Designing an antibody Fv against TusB

The binder covers a patch of the Ferrimonas sulfurtransferase complex subunit TusB formed by a helix near the C-terminus, the stretch that follows it, and the N-terminal loop. All structures and binding outcomes here are computational predictions, and none comes from an assay.

Target sequence: MSSLASLPTLHTLSQICANPDALMQQLRYRNNGDPVLLLQDAVLMAQQPRFSDSLNQLQLYILNDDLVARGVTIAPNVNATIIDYSQFVQLTLNTQQQVAW

Starting binder: VH: QVQLQQSGDDLVKPGASVKLSCKASGYTSKIFLIDWIKQRPGQGLEWIGRILVSEGEVYYNEIFKGKATLTVDISSSTAYIQLSSLSSEDSAVYFCARLDLDYKALDYWGQGTSVTVSS VL: DIQMTQSPASLSASVGETVTITCRTSGDVGINFAWYQQKQGKSPQLLVYNANNLADGVPSRFSGSGSVTQYTLKISSLQPEDFGNYYCQHLYKGLLTFGGGTKVEIK

Predicted complex (target, then binder):
């Protein structure tokens, strides 16, 4: 039986960052293992190749409803888990808190 | 303001099934979670399970699997609990309540529905 | 499987006294901890969330504290309207668990 570990923090982004350095600066306080979720206009970063290397440093989730609403196709080299609302609920309930940037 | 209106009390026979409703209103979010809670007379609170109103995804307390079935009519924002194979152990007040995803607590409660199982 | 013990099961106190109710868990449940008040014949009402934040409209004589495995609800300067049942709750990985309850009676 594994020990009960402290739950991670969920970091959410709702706005596109100016560039990849700005993205990583916004997330500078995340701990290793903390999930990052792109919502709303932030999902637009996932279609832009200039963000791909920075996004691939993250444990990345993207809300499918926001991709569909904006007609976004994720760049082929981005590693992300695409989630629906029920998976978003489960992701949130498996974290200690959430922080919006 | 969020409101949860529950169906009227029921008197039912052992072995039957009953379906209780909880109509949610006053919310605009695409995420609205309804939890169901059982309270036997003079006893504490037992969590039964949770349903996401917009999609019908359910999550059960293991001890209520097979006893309780949670469903939703998405168009009317009405959650349901069906209790099967009723016995005296199922006589209780059943509450629905909204789980706030940020607080991870039940901040709005229905008025409760009393189910009495009689021979 | 995180066990939870709420104590005491009942208490009697005079108006103006300070009372405390304690919940202990068998493992670390973090800050996802809440307290409810239920008056006779009514639905429970949220008092405290995130271990120490008062819900809207809750009088400041209520306070929550604790972390890890021990959590307390304190009622300072007990009032006649405070009699009733109190329940703690944790949520861990989506599982919601209530304490056994504490009946508070006013002398």
């Amino acid at each position: 039986m594994s020990s009960l570990a402290s739950l991670p923090t969920l970091h959410t982004l709702s706005q596109i960052c100016a560039n990849p350095d700005a993205l990583m600066q916004q997330l500078r306080y995340r701990n290793n293992g903390d999930p990052v979720l792109l919502l709303q206009d932030a999902v637009l970063m996932a279609q832009q190749p200039r963000f791909s290397d920075s996004l691939n440093q993250l444990q990345l989730y993207i809300l499918n409803d926001d991709l569909v609403a904006r007609g976004v196709t994720i760049a082929p080299n981005v590693n992300a888990t695409i989630i629906d609302y029920s998976q978003f609920v489960q992701l949130t309930l498996n974290t200690q808190q959430q922080v919006a940037w | 303001q969020v409101q949860l209106q529950q169906s009227g009390d029921d008197l039912v026979k052992p072995g039957a099934s009953v379906k209780l409703s909880c109509k949610a209103s006053g919310y605009t979010s695409k995420i609205f979670l309804i939890d169901w809670i059982k309270q036997r007379p003079g006893q504490g609170l037992e969590w039964i399970g949770r349903i996401l109103v917009s999609e019908g995804e359910v999550y059960y307390n293991e001890i209520f699997k097979g006893k309780a079935t949670l469903t939703v009519d998405i168009s009317s924002s009405t959650a349901y609990i069906q209790l099967s194979s009723l016995s005296s152990e199922d006589s209780a007040v059943y509450f629905c309540a909204r789980l706030d995803l940020d607080y991870k607590a039940l901040d709005y409660w229905g008025q409760g529905t009393s189910v009495t199982v009689s021979s | 499987d995180i066990q939870m013990t709420q104590s005491p099961a009942s208490l009697s106190a005079s108006v103006g006294e300070t009372v405390t109710i304690t919940c202990r868990t068998s493992g670390d449940v973090g800050i996802n901890f809440a307290w409810y008040q239920q008056k006779q014949g009514k639905s429970p009402q949220l008092l405290v969330y995130n271990a120490n934040n008062l819900a809207d409209g809750v009088p400041s004589r209520f306070s929550g504290s604790g972390s890890v495995t021990q959590y307390t609800l304190k009622i300072s300067s007990l009032q006649p309207e405070d009699f009733g049942n109190y329940y703690c709750q944790h949520l861990y990985k989506g599982l919601l668990t209530f304490g056994g309850g504490t009946k508070v009676e006013i002398k």

Numbering runs sequentially along each chain. Binder residues are labelled heavy-chain or light-chain, and all others belong to the target. Each mutant is built from and compared with the current lead, initially the starting binder.

1. Heavy-chain Asp102, in CDR-H3, hydrogen-bonds to the target's Gln98. After D102N, does the binder hold the target more or less avidly? Apparently neither; predicted binding is about the same, and the lead stays. The asparagine only brushes Gln98, while light-chain Tyr92 gains a hydrogen bond to the Ala5 backbone. The negative charge seems dispensable, though the new bond could mask a small cost.

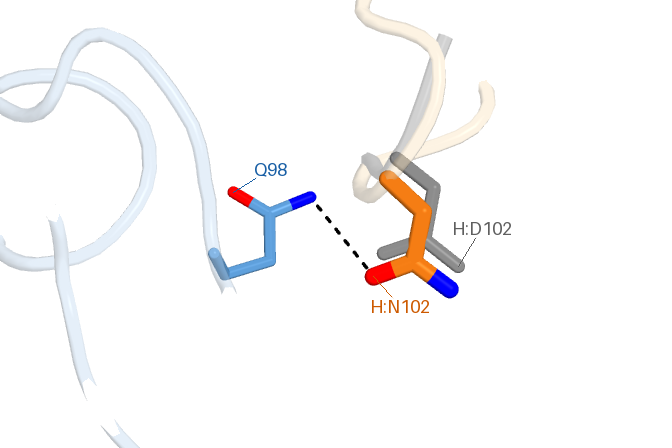
Heavy-chain D102N beside the target's Gln98, with the old side chain gray, the new one orange and target residues blue. In every panel, a dashed line is a polar contact in that particular model; the text counts only contacts that most of the models share.

2. Heavy-chain Leu33, in CDR-H1, rests against Val89, and heavy-chain Arg50, in CDR-H2, grazes Leu93. Is binding gained or reduced with L33K and R50V together? Sharply reduced, by prediction, and the pair is dropped. The mutant cannot be placed reliably on the target. A charged lysine facing a nonpolar valine is a plausible problem, but losing the arginine may contribute too.

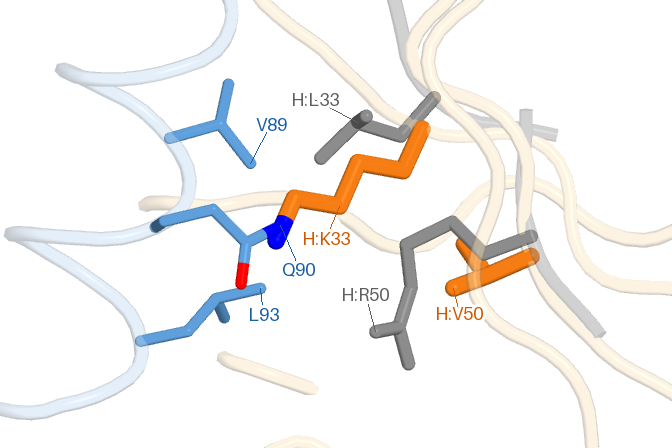
Heavy-chain L33K and R50V, overlaid on the lead's pose, with the target's Val89, Gln90 and Leu93.

3. Heavy-chain Tyr59, in CDR-H2, has no consistent contact with the target, and light-chain Gly30, in CDR-L1, skims Gln96. Would heavy-chain Y59Q with light-chain G30N hurt how the binder sticks? No, the pair is predicted to help, and this mutant becomes the current lead. Light-chain Asn30 lies against Gln96 and hydrogen-bonds to it through its own backbone, while heavy-chain Gln59 lightly touches Gln90 and Leu93. Light-chain Tyr92 gains a bond to the Ala5 backbone, though heavy-chain Lys104 and light-chain Leu91 loosen against Leu93. Small amides may suit these polar edges, but neither mutation can be credited alone.

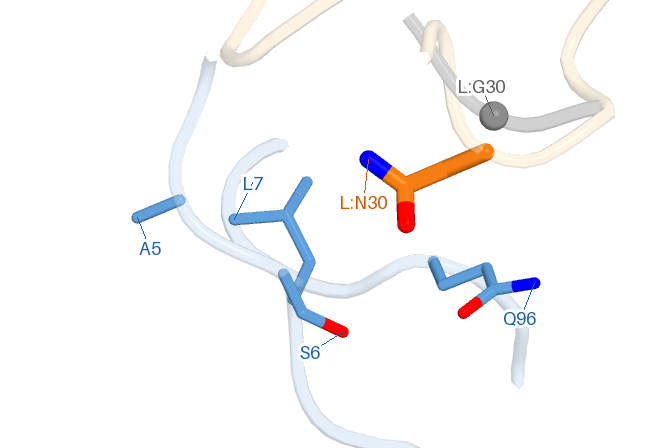
Light-chain G30N with the target's Ala5, Ser6, Leu7 and Gln96.

4. Light-chain Leu91, in CDR-L3, now makes only glancing contact with Leu93. After L91K, does the binder bind more or less avidly? Less avidly, the model suggests, so the leucine stays. The lysine does lie against Leu93 and hydrogen-bonds to its backbone. Stripping water from a charge beside a hydrophobic residue may cost more than those contacts repay.

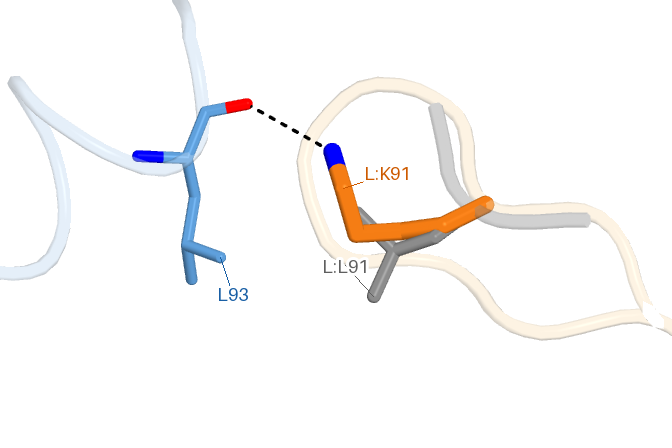
Light-chain L91K next to the target's Leu93.

5. Heavy-chain Ile31, in CDR-H1, nestles against Tyr85, Phe88 and Val89 on the helix. Is binding gained or reduced with I31Y? Neither; computed binding is essentially level, and the lead stands. The tyrosine keeps Tyr85 and Phe88 but gives up Val89. Heavy-chain Leu101 picks up Phe88, and light-chain Asn30 loses its bond to Gln96. A ring appears to fit here, with gains and losses roughly cancelling.

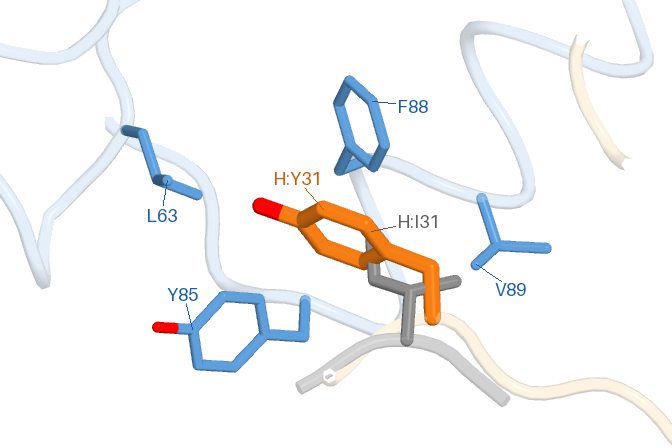
Heavy-chain I31Y among the target's Leu63, Tyr85, Phe88 and Val89.

6. Heavy-chain Arg50 sits just within reach of Leu93. Would R50I, on its own, hurt the binder's grip? Yes, it is predicted to hurt, and the arginine is kept. The isoleucine makes no lasting contact with the target, and heavy-chain Leu52 slips off Tyr85. The arginine may support the surrounding loops in a way that a short, branched residue cannot, which could also be part of the loss in mutant 2.

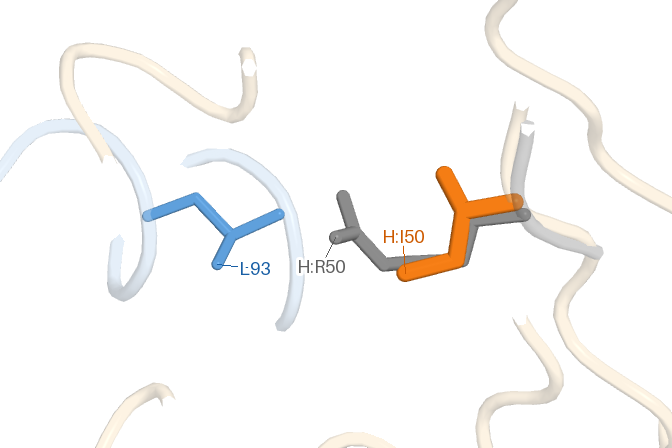
Heavy-chain R50I near the target's Leu93.

7. Heavy-chain Leu52, in CDR-H2, covers Tyr85, Ser86 and Val89, while light-chain Gly94, in CDR-L3, grazes Leu93. After heavy-chain L52E and light-chain G94D, is the target bound more or less avidly? Far less avidly, the prediction says, and both are discarded. No trustworthy binding pose emerges. Each mutation brings a carboxylate to a largely nonpolar helix face, so either or both could be responsible.

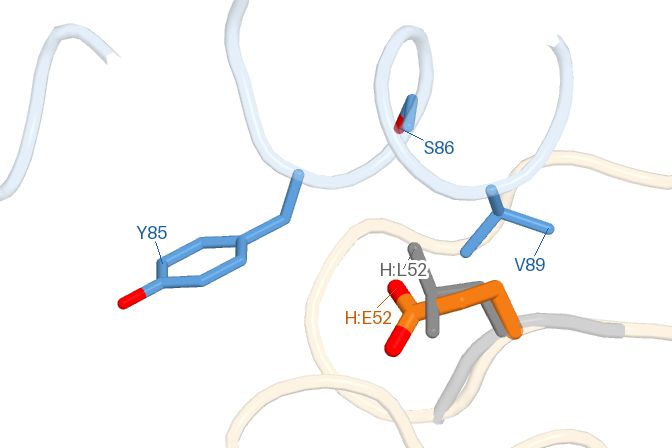
Heavy-chain L52E, superimposed on the lead's pose, with the target's Tyr85, Ser86 and Val89.

8. Is binding gained or reduced when heavy-chain L52M alone replaces that leucine over Tyr85, Ser86 and Val89? Neither; it is predicted to be about the same, so the lead is retained. Methionine covers the same residues, although heavy-chain Glu55 loses a hydrogen bond to the Ser86 backbone. A flexible hydrophobic side chain of similar size seems able to do the leucine's job.

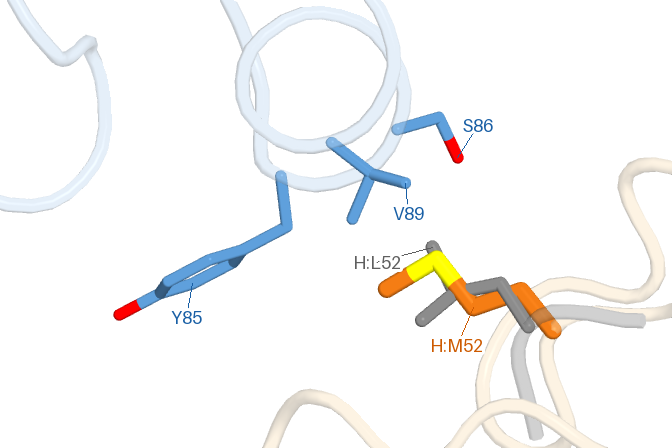
Heavy-chain L52M against the target's Tyr85, Ser86 and Val89.

9. Light-chain Asn32, in CDR-L1, hydrogen-bonds to the backbone of Gln96. Would N32Y hurt how the binder sticks? Yes, weaker binding is expected, and the asparagine stays. The tyrosine leans on Gln96 and bonds to the Gln97 backbone instead. Meanwhile, heavy-chain Asp102 loses its hydrogen bond to Gln98, and heavy-chain Lys104 and light-chain Asn30 lose theirs to Gln96. The bulky ring probably disturbs a closely fitted polar network.

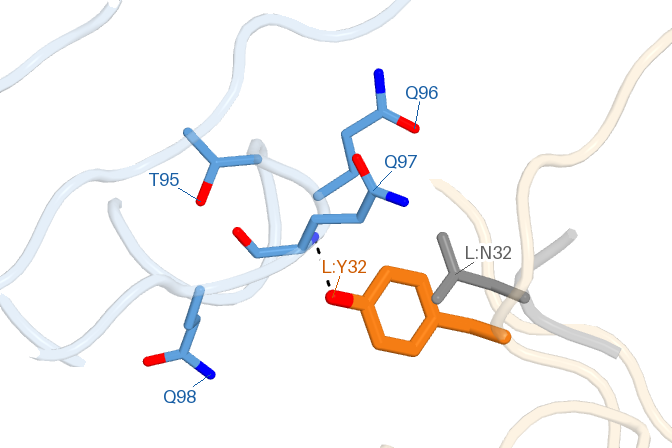
Light-chain N32Y alongside the target's Thr95, Gln96, Gln97 and Gln98.

10. In the current lead, heavy-chain Asp102 still hydrogen-bonds to Gln98. After D102E, does the binder bind more or less avidly? Apparently neither; modelled binding hardly moves, and the aspartate remains. The longer glutamate only skims Gln98. Asparagine also gave up this bond without a net penalty, so it probably adds little, perhaps because water is an equally good partner.

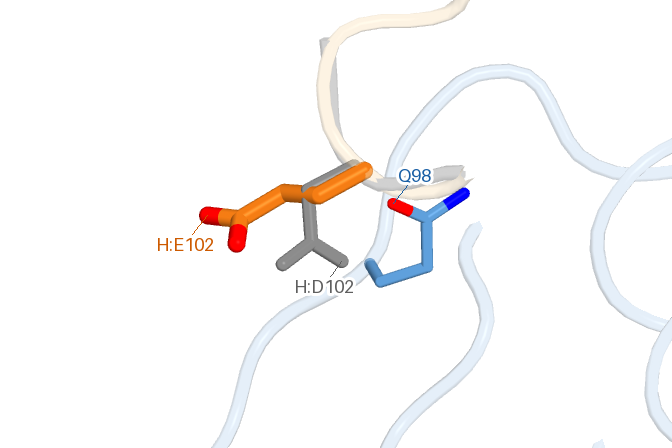
Heavy-chain D102E beside the target's Gln98.

11. Heavy-chain Leu99, in CDR-H3, and light-chain Gly94 each touch Leu93 only lightly. Is binding gained or reduced with heavy-chain L99V and light-chain G94W? Reduced, by prediction, and neither is kept. The valine falls out of contact, and the tryptophan still only brushes Leu93. Heavy-chain Leu101 loses Val89, and heavy-chain Lys104 loses its bond to the Gln96 backbone. Either mutation might shift CDR-H3, and the added bulk appears to buy no extra packing.

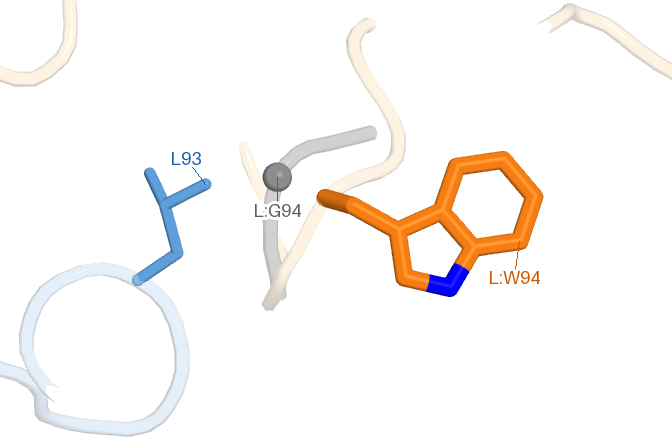
Light-chain G94W near the target's Leu93.

12. Heavy-chain Leu101, in CDR-H3, spans Val89, Thr92 and Leu93. Light-chain Tyr92, in CDR-L3, lies against Leu4 and Leu7 and bonds to the Ala5 backbone. Would heavy-chain L101V with light-chain Y92F hurt binding? Yes, it is predicted to hurt a great deal, and the lead holds. The valine reaches only Thr92, and the phenylalanine has no stable contact. Light-chain Lys93 leaves Leu7, light-chain Asn30 trades its Gln96 bond for contact with Leu7, and heavy-chain Lys104 settles against Leu93. Lost reach on the helix and a missing hydroxyl at the N-terminal loop could both matter.

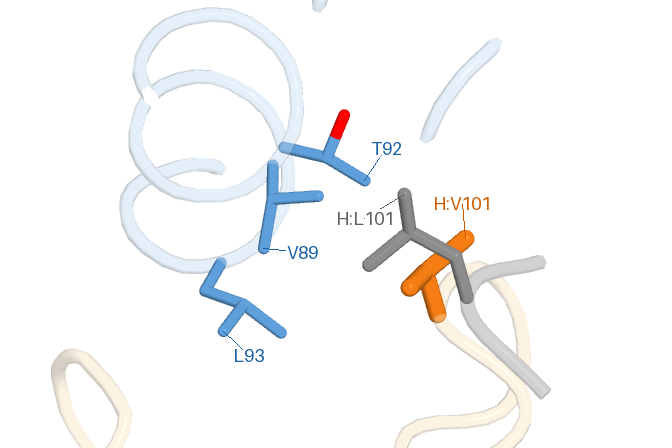
Heavy-chain L101V facing the target's Val89, Thr92 and Leu93.

13. Heavy-chain Ile31 still sits against Tyr85, Phe88 and Val89. After I31T, does the binder bind more or less avidly? More avidly, according to the model, and this mutant becomes the current lead. Threonine touches the same residues, so the contacts do not explain the gain. Since the larger tyrosine was tolerated, crowding is an unlikely explanation; a small, partly polar side chain may simply suit the edge of this patch.

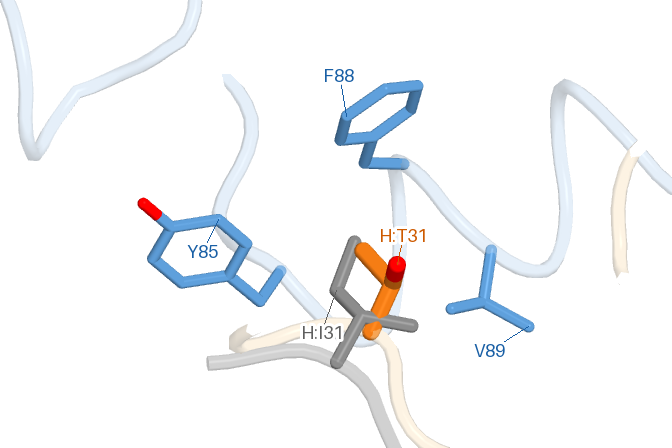
Heavy-chain I31T with the target's Tyr85, Phe88 and Val89.

14. Heavy-chain Leu101 bridges Val89, Thr92 and Leu93, and light-chain Lys93, in CDR-L3, lies along Leu7. Is binding gained or reduced with heavy-chain L101A and light-chain K93F? Reduced, in the prediction, so both are set aside. The alanine retains only Thr92, while the phenylalanine keeps Leu7 and adds Asn94. Heavy-chain Arg50 closes on Leu93, but heavy-chain Lys104 loses its Gln96 bond and light-chain Tyr92 loses Leu4. Uncovering the helix is a likely cost, though the phenylalanine's own effect is unresolved.

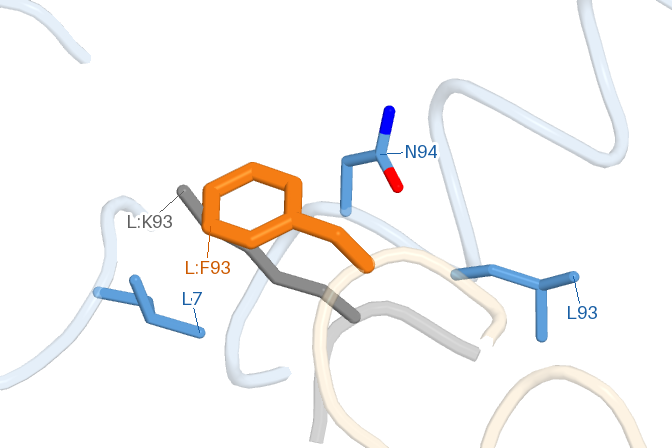
Light-chain K93F with the target's Leu7, Leu93 and Asn94.

15. Heavy-chain Leu52 covers Tyr85, Ser86 and Val89, and light-chain Tyr92 holds Leu4, Ala5 and Leu7. Would heavy-chain L52I with light-chain Y92A hurt how the binder sticks? Yes, a large loss is predicted, and the lead is unchanged. The isoleucine keeps only Tyr85, the alanine is out of contact, and light-chain Lys93 again leaves Leu7. Unlike leucine and methionine, isoleucine branches next to the backbone and may fit poorly, but removing the tyrosine could account for much of the loss.

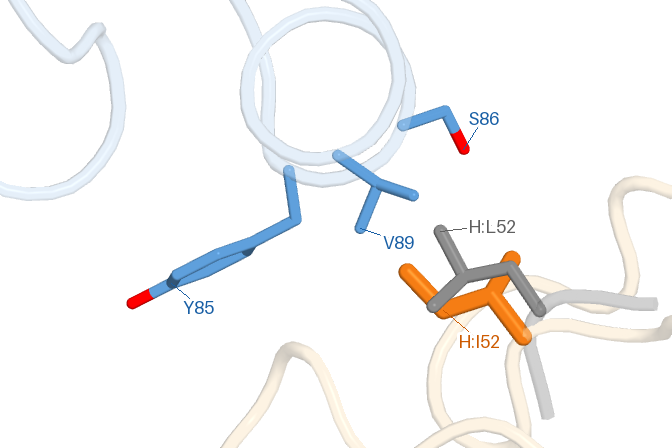
Heavy-chain L52I by the target's Tyr85, Ser86 and Val89.

16. Heavy-chain Ser54, in CDR-H2, makes no regular contact with the target, while heavy-chain Leu101 lies across Val89, Thr92 and Leu93. After S54G and L101I, does the binder bind more or less avidly? Much less avidly, by prediction, and the pair is dropped. The glycine is also out of contact, and the isoleucine misses Leu93. Heavy-chain Glu57 gains a bond to Ser86, but heavy-chain Lys30 leaves Tyr85 and heavy-chain Thr31 leaves Phe88 and Val89. Altered branching or a more flexible CDR-H2 might have shifted the binder on the helix.

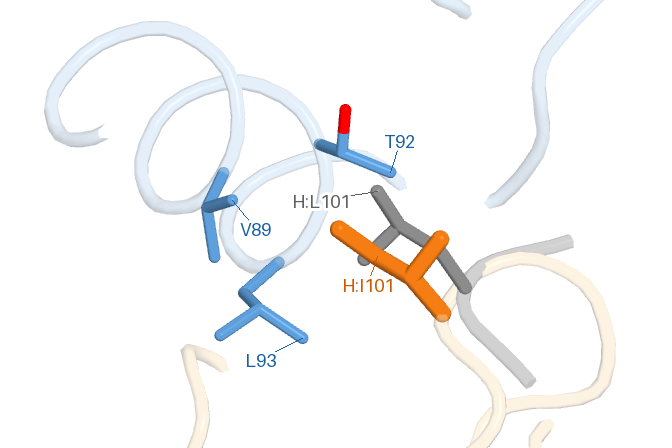
Heavy-chain L101I against the target's Val89, Thr92 and Leu93.

The best design overall is mutant 13, which carries heavy-chain I31T and Y59Q and light-chain G30N. It is predicted to bind better than the starting binder, and its interface is modelled with confidence.

Final binder: VH: QVQLQQSGDDLVKPGASVKLSCKASGYTSKTFLIDWIKQRPGQGLEWIGRILVSEGEVQYNEIFKGKATLTVDISSSTAYIQLSSLSSEDSAVYFCARLDLDYKALDYWGQGTSVTVSS VL: DIQMTQSPASLSASVGETVTITCRTSGDVNINFAWYQQKQGKSPQLLVYNANNLADGVPSRFSGSGSVTQYTLKISSLQPEDFGNYYCQHLYKGLLTFGGGTKVEIK

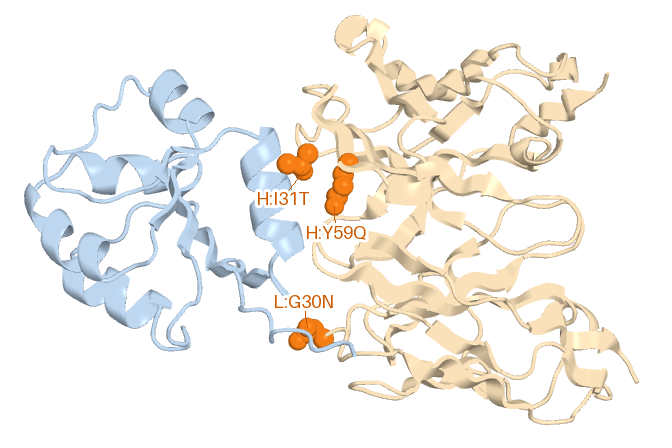
The whole final complex, with the target pale blue, the binder pale orange and the side chains that differ from the start as orange spheres.

On the target's helix, from Tyr85 to Leu93, the predictions favor nonpolar cover of the right shape: leucine at heavy-chain 33 and 101, and leucine or methionine at heavy-chain 52. Threonine is preferred at heavy-chain 31. At the N-terminal loop, they favor light-chain Tyr92, with a ring for Leu4 and Leu7 and a hydroxyl that can reach the backbone. The support for heavy-chain Leu33 and Leu101 and light-chain Tyr92 comes from their contacts and from paired mutations, so their individual weights are uncertain.

Around Gln96, the predictions favor polar partners: heavy-chain Lys104 bonding to the backbone of Thr92, Thr95 and Gln96, light-chain Asn32, and light-chain Asn30, introduced together with heavy-chain Gln59. Heavy-chain 102 accepts aspartate, asparagine or glutamate, while heavy-chain Arg50 is worth keeping despite its slight contact. The predictions weigh against new charges facing the nonpolar helix, a bulky ring at light-chain 32, and shorter or differently branched replacements for the leucines that cover the helix.